Shaping a nanobody against Immunity protein 22

The site on Immunity protein 22 from Flavobacteriaceae poses a problem of mixed chemistry. Its helices, strands and loops offer nonpolar methionine, isoleucine and leucine side chains among charged and polar groups, and a binder must cover the former without stranding the latter away from water. Nothing here is tested at the bench: all structures and effects on binding are computed predictions.

Target sequence: MNKFELYWRDLNIGSIVKTYFDMRDFGIISYKFDYLAEPSENKHLADFIKHSIRSSILIEEGDEEENAESAEIEEREFLDLINTTDWYLINEKGERKIILCPMFHEDDGITWMIDMKAAQS

Starting nanobody sequence: QVKLQESGGGLVQPGESLTLSCAVSVRSGIVFSLGWYRQAPGKQREMVASITGAGFIQYLDSVKGRFTVSRDNTKNTVKLQMNSLKPEDTAIYYCNAIILRLSRFYPYWGQGTQVTVSS

A model of the two together, with the target as the first chain:
Amino acid sequence: MNKFELYWRDLNIGSIVKTYFDMRDFGIISYKFDYLAEPSENKHLADFIKHSIRSSILIEEGDEEENAESAEIEEREFLDLINTTDWYLINEKGERKIILCPMFHEDDGITWMIDMKAAQS
Amino acid sequence: QVKLQESGGGLVQPGESLTLSCAVSVRSGIVFSLGWYRQAPGKQREMVASITGAGFIQYLDSVKGRFTVSRDNTKNTVKLQMNSLKPEDTAIYYCNAIILRLSRFYPYWGQGTQVTVSS
């Protein structure tokens, strides 16, 4: 079982647990992030996570082009959180690994940009 | 639609330099990553260099120290400076763009530009 803590700069965002199924390796990535939704502590980051969840829903539902277009415009407001190397995981041994552009999903799921070399498999 | 326009390939002698350039035109989405892949005849396409909007860079090990990737986020242009070229660098070089749209990544490819290093 792989367990990681997700950070943005000095903020612990939550915990990520990956599990495997018998038929194929894929993870249910869970994060413990129940707090930064409050406007008074890190509103911009909380808004990004909400945007990411909403975008995931729009894609799954095949929503109208107008709703997708407004979400795309909103997405550009988060370029500082998208175009950054400030996201990282810390494993159980305390080792840090930079990840690119984590994206949050409705069922406590999280994904992030795969190394382009690894995408060849 | 996304369009990639490559330039700068050619025929050179070993030890010489070339600069590849690629301009990326996007109607919607964010140009998250730009990069270069290459493919020699009979071989698999391989990543040469990639760079994100934040400047996170990856290189193929065999080109580190000889090749330099850079991007202009305002113009969505990526360049590959290739120094100390060797015959094994001979390949078709493809511009690659990764576009982020609604929390999904979409790859796009240029048509390729030939780089030939004569022996």
């Amino acid at each position: 079982m792989n367990k990681f803590e997700l950070y943005w700069r000095d903020l612990n965002i939550g915990s990520i647990v990956k599990t495997y199924f018998d038929m194929r390796d894929f993870g249910i990535i869970s994060y413990k992030f129940d707090y930064l939704a409050e406007p008074s502590e890190n509103k911009h980051l909380a808004d990004f996570i909400k945007h990411s969840i909403r975008s995931s829903i729009l894609i799954e539902e095949g929503d109208e082009e107008e709703n997708a277009e407004s979400a795309e415009i909103e997405e550009r407001e988060f370029l500082d959180l998208i175009n950054t190397t400030d996201w990282y995981l810390i494993n159980e041994k305390g080792e840090r690994k930079i990840i690119l552009c984590p994206m949050f999903h409705e069922d406590d799921g999280i994904t992030w940009m795969i190394d382009m070399k690894a995408a060849q498999s | 639609q996304v369009k990639l326009q490559e330039s700068g390939g050619g025929l050179v002698q070993p030890g010489e330099s070339l600069t590849l350039s690629c301009a990326v035109s996007v109607r919607s989405g964010i140009v998250f990553s730009l990069g270069w892949y290459r493919q020699a005849p009979g071989k698999q396409r391989e990543m040469v260099a990639s760079i994100t909007g934040a400047g996170f860079i990856q290189y193929l090990d065999s080109v580190k120290g000889r090749f330099t990737v850079s991007r202009d986020n305002t113009k969505n242009t990526v360049k590959l400076q290739m120094n100390s070229l060797k015959p094994e660098d001979t390949a078709i070089y493809y511009c690659n763009a990764i576009i982020l749209r609604l929390s999904r990544f979409y790859p796009y490819w240029g048509q390729g530009t030939q780089v030939t290093v004569s022996s």

Residues are numbered sequentially along each chain, not by an antibody scheme. At the start, the binder's CDR1 loop lies against target residues including L79 and I82, CDR2 sits by target N83 to T85, and CDR3 reaches from the helices bearing target S55 and E72 to target M103 and M113. Each step edits the template, meaning the best binder so far, and only a predicted improvement replaces it.

If the S28N+F56W variant were made, would it lose grip on the target? No, its predicted grip stays about the same. In CDR1, S28 only grazes target E72 and R76, whereas N28 rests against E72. In CDR2, W56 keeps the phenylalanine's contacts with target T85 and L100, and its larger ring also reaches target I98. The extra contact brings no clear benefit, and the template stands.

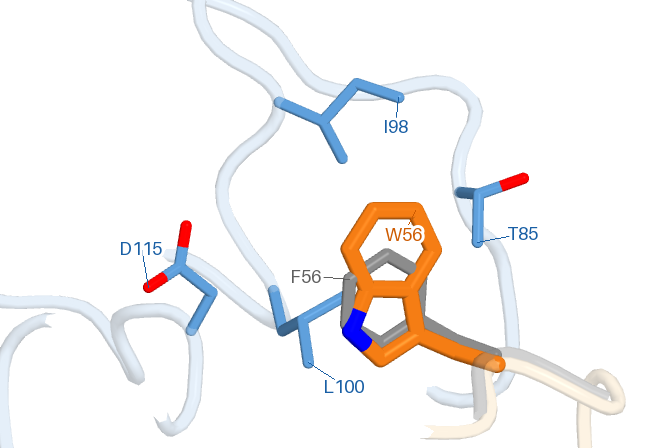
F56W is shown with the old side chain in gray, the new one in orange and target T85, I98, L100 and D115 in blue. Each close-up shows one of several predicted models, with close polar atoms joined by dashes; the text counts only contacts that most of the models share.

Does the L102M variant retain less affinity for the target than the template? No, it is predicted to retain about the same. This CDR3 residue trades target S55 and E72 for L58 and E64, keeping I59, A68, A71 and its backbone hydrogen bond to E75. Binder R101 loses its salt bridge to target E72, while binder Y37 gains a hydrogen bond to the backbone of target M116. The exchanges seem to balance, and leucine stays.

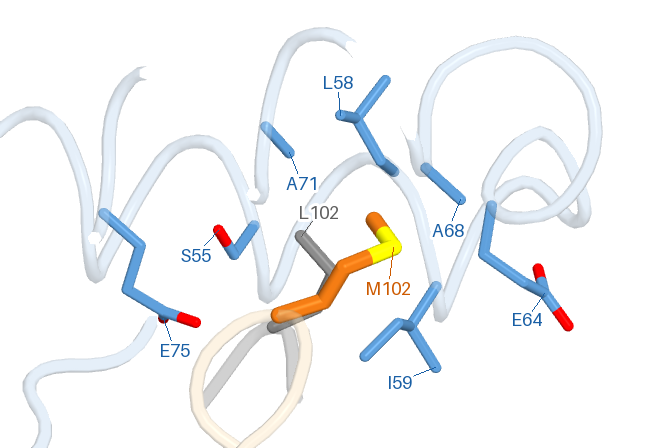
L102M is shown among target S55, L58, I59, E64, A68, A71 and E75.

Does Y59L+R101E leave the target bound more firmly than the template does? No, about as firmly, by prediction. In CDR2, Y59 only brushes target K117, and L59 has no lasting contact. Reversing the charge at CDR3 position 101 removes the salt bridge to target E72, which therefore seems dispensable. New hydrogen bonds from binder S28 and S103 to target E72 and E75 may compensate, although binder Q58 loses its bond to target D115.

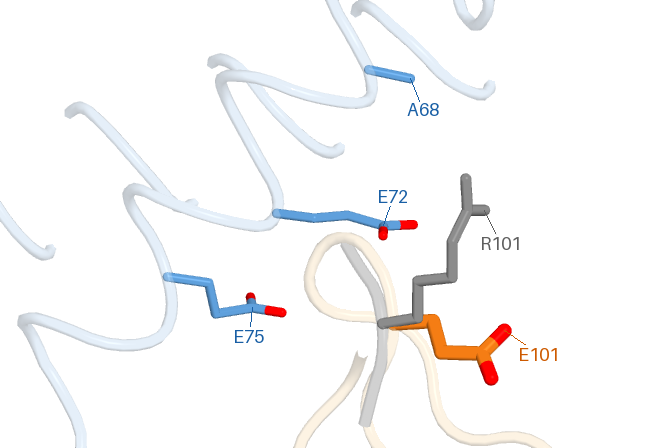
R101E is shown beside target A68, E72 and E75.

Would you keep the I98L variant or drop it? Keep it; predicted binding improves. In CDR3, I98 lies against target M113, whereas L98 meets target A119, and binder S50 now touches target M116. Leucine is the same size as isoleucine but branches farther from the backbone, a shape that may fit better beside this target helix. I98L enters the template.

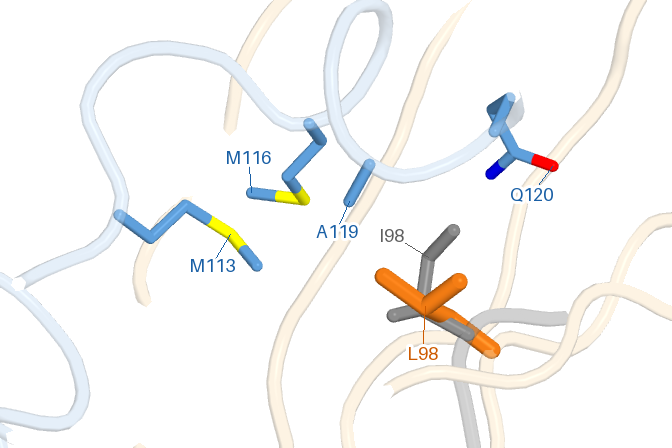
I98L is shown with target M113, M116, A119 and Q120.

Say we engineer F56Y+F105Y into the binder: gain, loss, or no real change in binding? A predicted loss. Each ring acquires a hydroxyl. Binder Y56 keeps target T85 and L100 but loses M116. In CDR3, F105 sits against target C101, M103 and M113, and Y105 swaps the C101 packing for a hydrogen bond to that residue's backbone. Binder L98 also slips from target A119 to M113. Burying a hydroxyl may cost more than the bond repays, but either edit could be responsible.

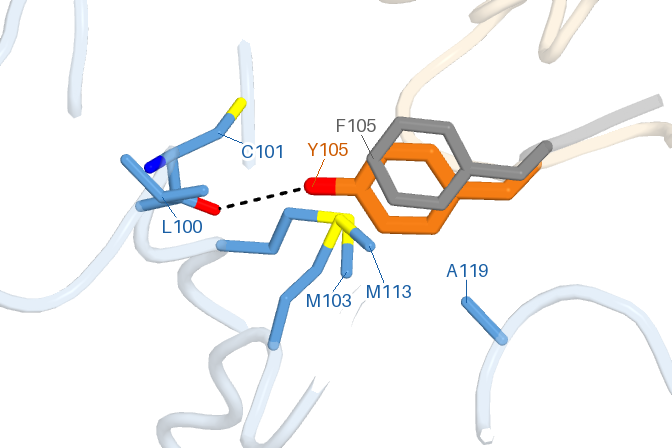
F105Y is shown with target L100, C101, M103, M113 and A119.

If the I30V variant were made, would it lose grip on the target? Yes, its grip is expected to loosen. In CDR1, I30 spans target E75 and L79, a helical turn apart. Valine, one carbon smaller, reaches only L79, which suggests that the full length of isoleucine is useful here.

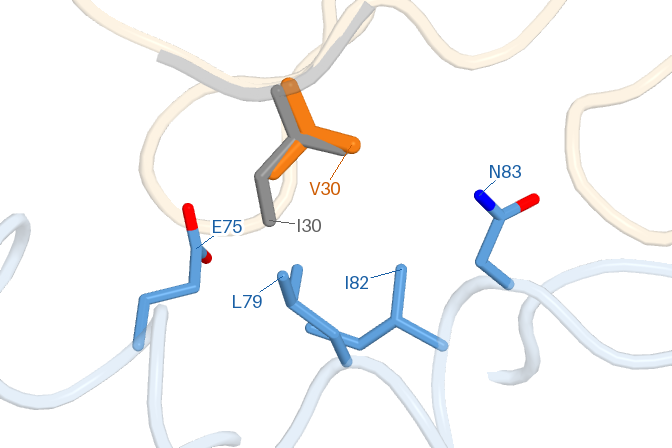
I30V is shown beside target E75, L79, I82 and N83.

Does the S103A+F105Y variant retain less affinity than the template? Yes, it is predicted to retain far less. Binder A103 touches target M103 just as the serine does. Binder Y105 keeps target M103 and M113 but leaves C101 for target I28, while binder L100 gains target M103. Both variants carrying F105Y fare poorly, casting suspicion on a hydroxyl in this nonpolar patch, although neither isolates it.

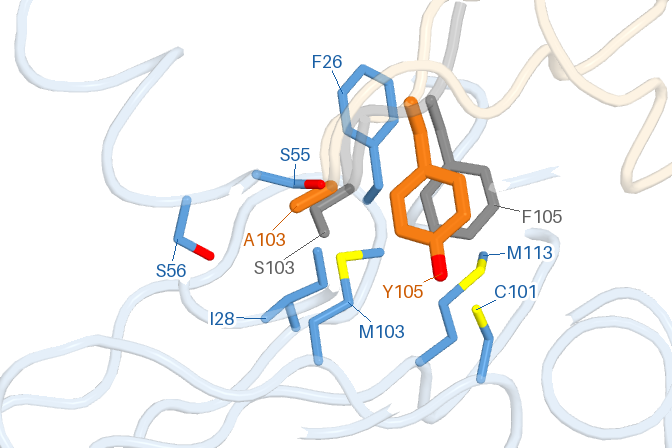
S103A+F105Y is shown with target F26, I28, S55, S56, C101, M103 and M113.

Is the target bound more firmly with G53E+L102F than with the template? No, less firmly in the model. In CDR2, G53 skims target N83, and E53 only skims target L79. Binder F102 gives up target S55 and E72 and picks up L58, E64 and N67. The whole binder shifts: its CDR1 gains contacts, but its F32, M47 and S50 come away from target C101, K117 and M116, respectively. Added bulk at either position could cause the movement.

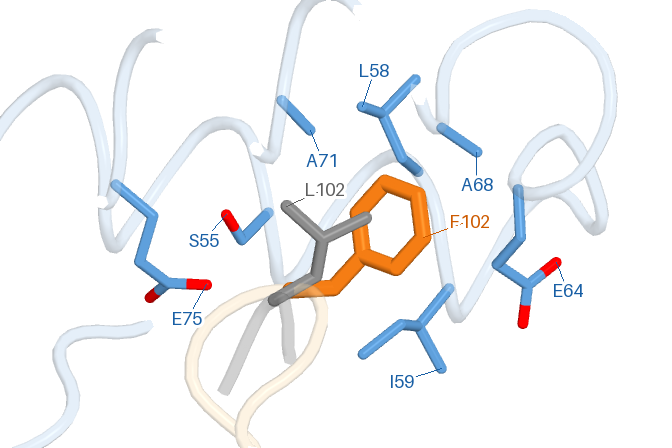
L102F is shown among target S55, L58, I59, E64, A68, A71 and E75.

Would you keep the L100Y+S103M variant or drop it? Keep it; computed binding improves. Binder L100 touches target I82, and Y100 adds target E75 and C101. Binder S103 meets only target M103, whereas the methionine also reaches target S52, S55, S56, I59 and H105, apparently filling space between a helix and a strand. Binder L102 cedes target S55 and I59, and binder A54 loses its packing against target N83, which now hydrogen bonds to the backbones of binder V31 and F32. Both CDR3 edits enter the template, their separate shares unknown.

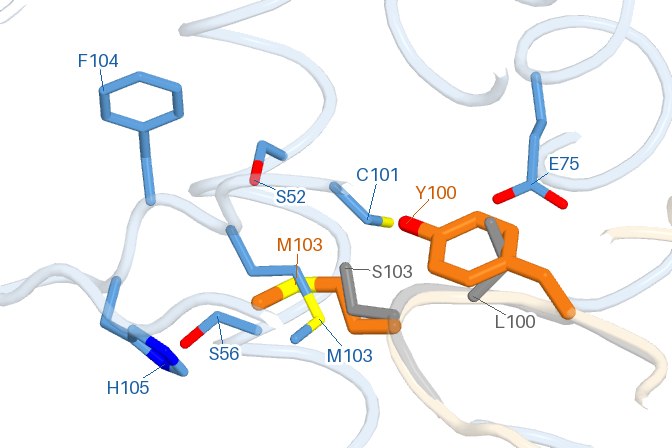
L100Y+S103M is shown with target S52, S56, E75, C101, M103, F104 and H105.

Say we engineer G53D into the binder: gain, loss, or no real change? A loss, the model predicts. The backbone of binder G53 hydrogen bonds to target N83. Aspartate merely leans on N83, and the backbone bond from binder F32 to that residue disappears too. Glycine, with no side chain, probably allows a close approach, which also fits the earlier result involving G53E.

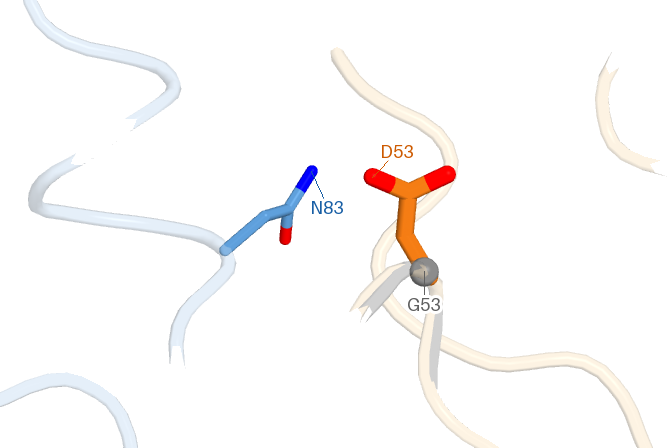
G53D is shown next to target N83.

If the F32N+Y106N variant were made, would it lose grip on the target? Yes, its predicted grip loosens greatly. In the template, binder F32 lies against target N83, C101 and M113, while binder Y106 has no stable contact. The variant cannot be placed reliably on the target, so its contacts are unknown. Losing the F32 ring is the likelier cause, though Y106 might support the shape of CDR3.

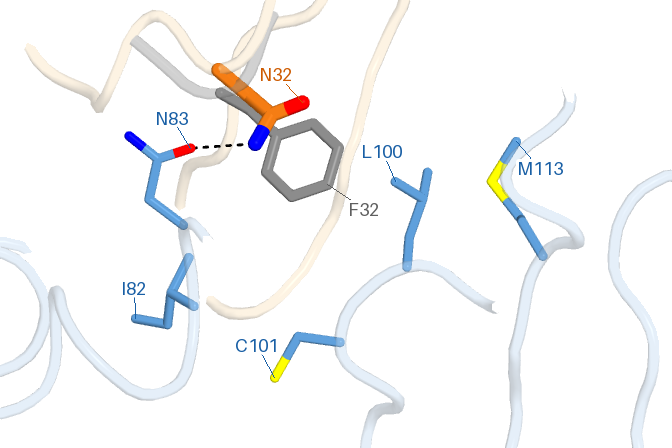
F32N is shown with target I82, N83, L100, C101 and M113.

Does the S33T variant retain less affinity than the template? No, its modelled affinity is about the same. With an added methyl group, this CDR1 residue goes from grazing target M116 to resting on it. Binder Q58 gains a hydrogen bond to the M116 backbone and binder F32 meets target I82, but binder V31 and F32 lose their hold on target N83. Gains and losses appear to cancel, so serine stays.

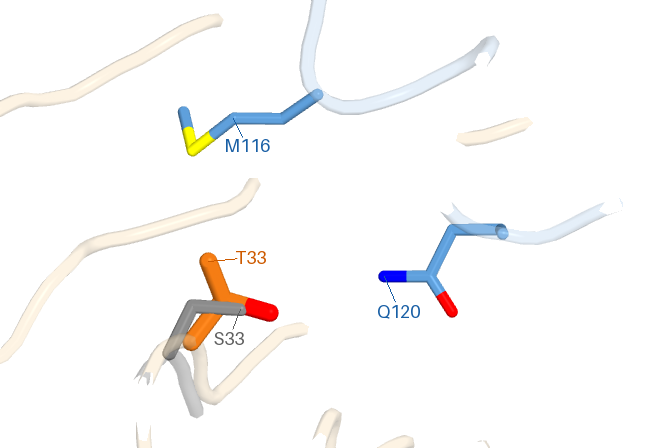
S33T is shown beside target M116 and Q120.

Does F32D+S50F leave the target bound more firmly than the template does? No, far less firmly, by prediction. Aspartate puts a charge where the binder's ring covers target C101 and M113, and phenylalanine adds bulk where the small CDR2 serine meets target M116. No trustworthy arrangement of the complex emerges. Either edit could do harm, but this is another severe setback that involves removing F32.

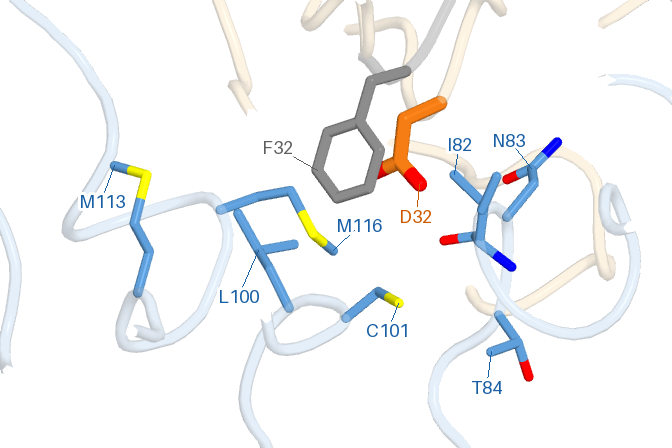
F32D is shown with target I82, N83, T84, L100, C101, M113 and M116.

Would you keep the S50K variant or drop it? Drop it; predicted binding suffers. Lysine touches target M116 as serine does, but binder Y37 and N96 lose target Q120, and binder L98 loses target A119. A long, charged side chain may wedge this target helix away from the binder.

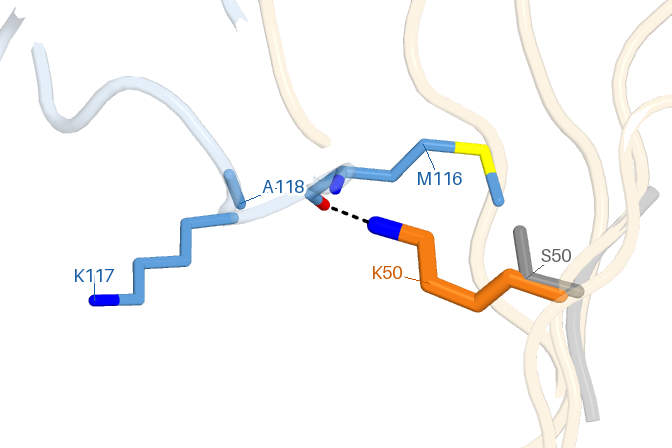
S50K is shown beside target M116, K117 and A118.

Say we engineer S28M into the binder: gain, loss, or no real change? A predicted gain. Serine is only marginally in touch with target E72, and methionine with target E75, so direct contacts do not explain it. Elsewhere, the backbone of binder G29 hydrogen bonds to target E75, binder F32 reaches target L100, and binder Q58 bonds to the backbone of target M116, while binder V31 and F32 release target N83. CDR1 may be settling into a better position. S28M joins the template.

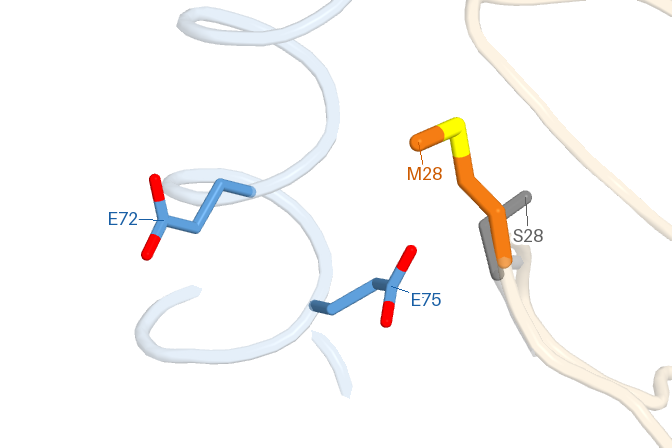
S28M is shown near target E72 and E75.

If the S50G variant were made, would it lose grip on the target? No, its computed grip stays about the same. Binder S50 rests on target M116, and glycine hardly reaches it. Set beside the lysine result, this suggests that being small matters more here than the contact itself. Serine remains.

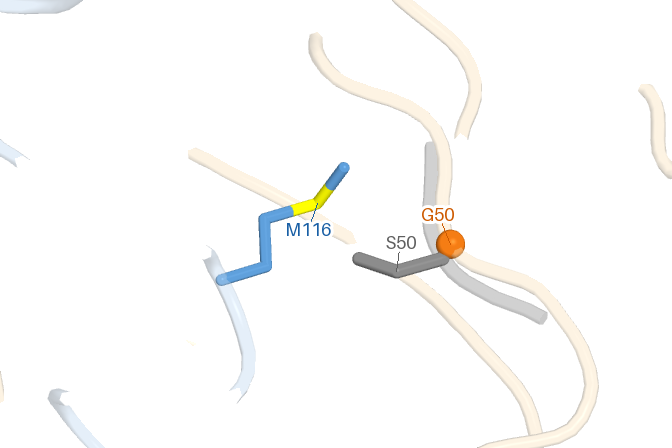
S50G is shown next to target M116.

Does the I30N+A54S variant retain less affinity than the template? Yes, it is expected to retain far less. Binder I30 covers target E75, L79 and I82, but the polar N30 keeps only L79. Binder S54 keeps alanine's backbone bond to target N83 and its contact with T84, though it stops packing against N83. Binder G29 and F32 lose target E75 and L100, and new polar contacts elsewhere do not make up the deficit. The valine result points toward I30N as the cause, but A54S may contribute.

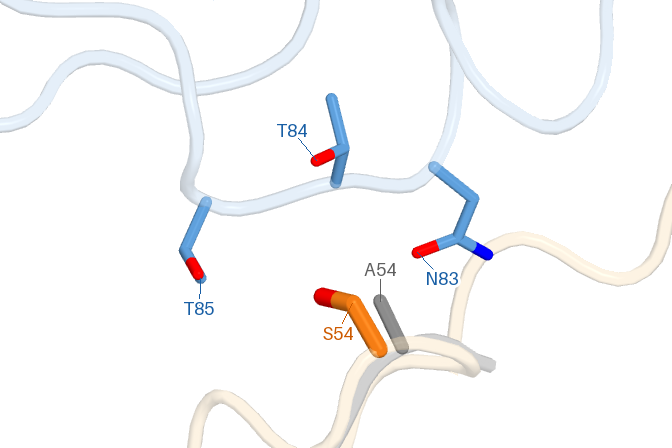
A54S is shown with target N83, T84 and T85.

The best design overall carries S28M+I98L+L100Y+S103M. It is predicted to bind far better than the starting nanobody, and its interface is modelled with confidence.

Final sequence: QVKLQESGGGLVQPGESLTLSCAVSVRMGIVFSLGWYRQAPGKQREMVASITGAGFIQYLDSVKGRFTVSRDNTKNTVKLQMNSLKPEDTAIYYCNALIYRLMRFYPYWGQGTQVTVSS

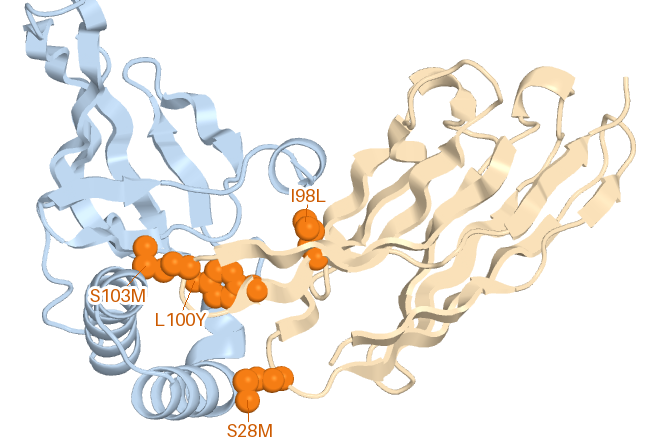
The whole final complex is shown with the target in pale blue, the binder in pale orange and the side chains that differ from the start as orange spheres.

For this target, the predictions favor a nonpolar core, with binder F32 and F105 over target C101 and M113, and a full-length isoleucine at binder position 30 against target E75, L79 and I82. In CDR3, they favor leucine at 98 beside target M116 and A119 and, as a pair, tyrosine at 100 by target I82 and methionine at 103 between target S52 and H105. Methionine at binder position 28 helps, apparently indirectly. Binder position 53 does best as glycine, its backbone bonded to target N83, and position 50 as a small residue beside target M116. Binder position 102 accepts leucine or methionine, and the salt bridge from 101 appears optional.

The predictions weigh against shortening binder I30, adding an acidic side chain at 53 or placing a long one at 50. They also disfavor polar replacements at binder positions 30, 32 and 105, although that evidence comes only from paired edits.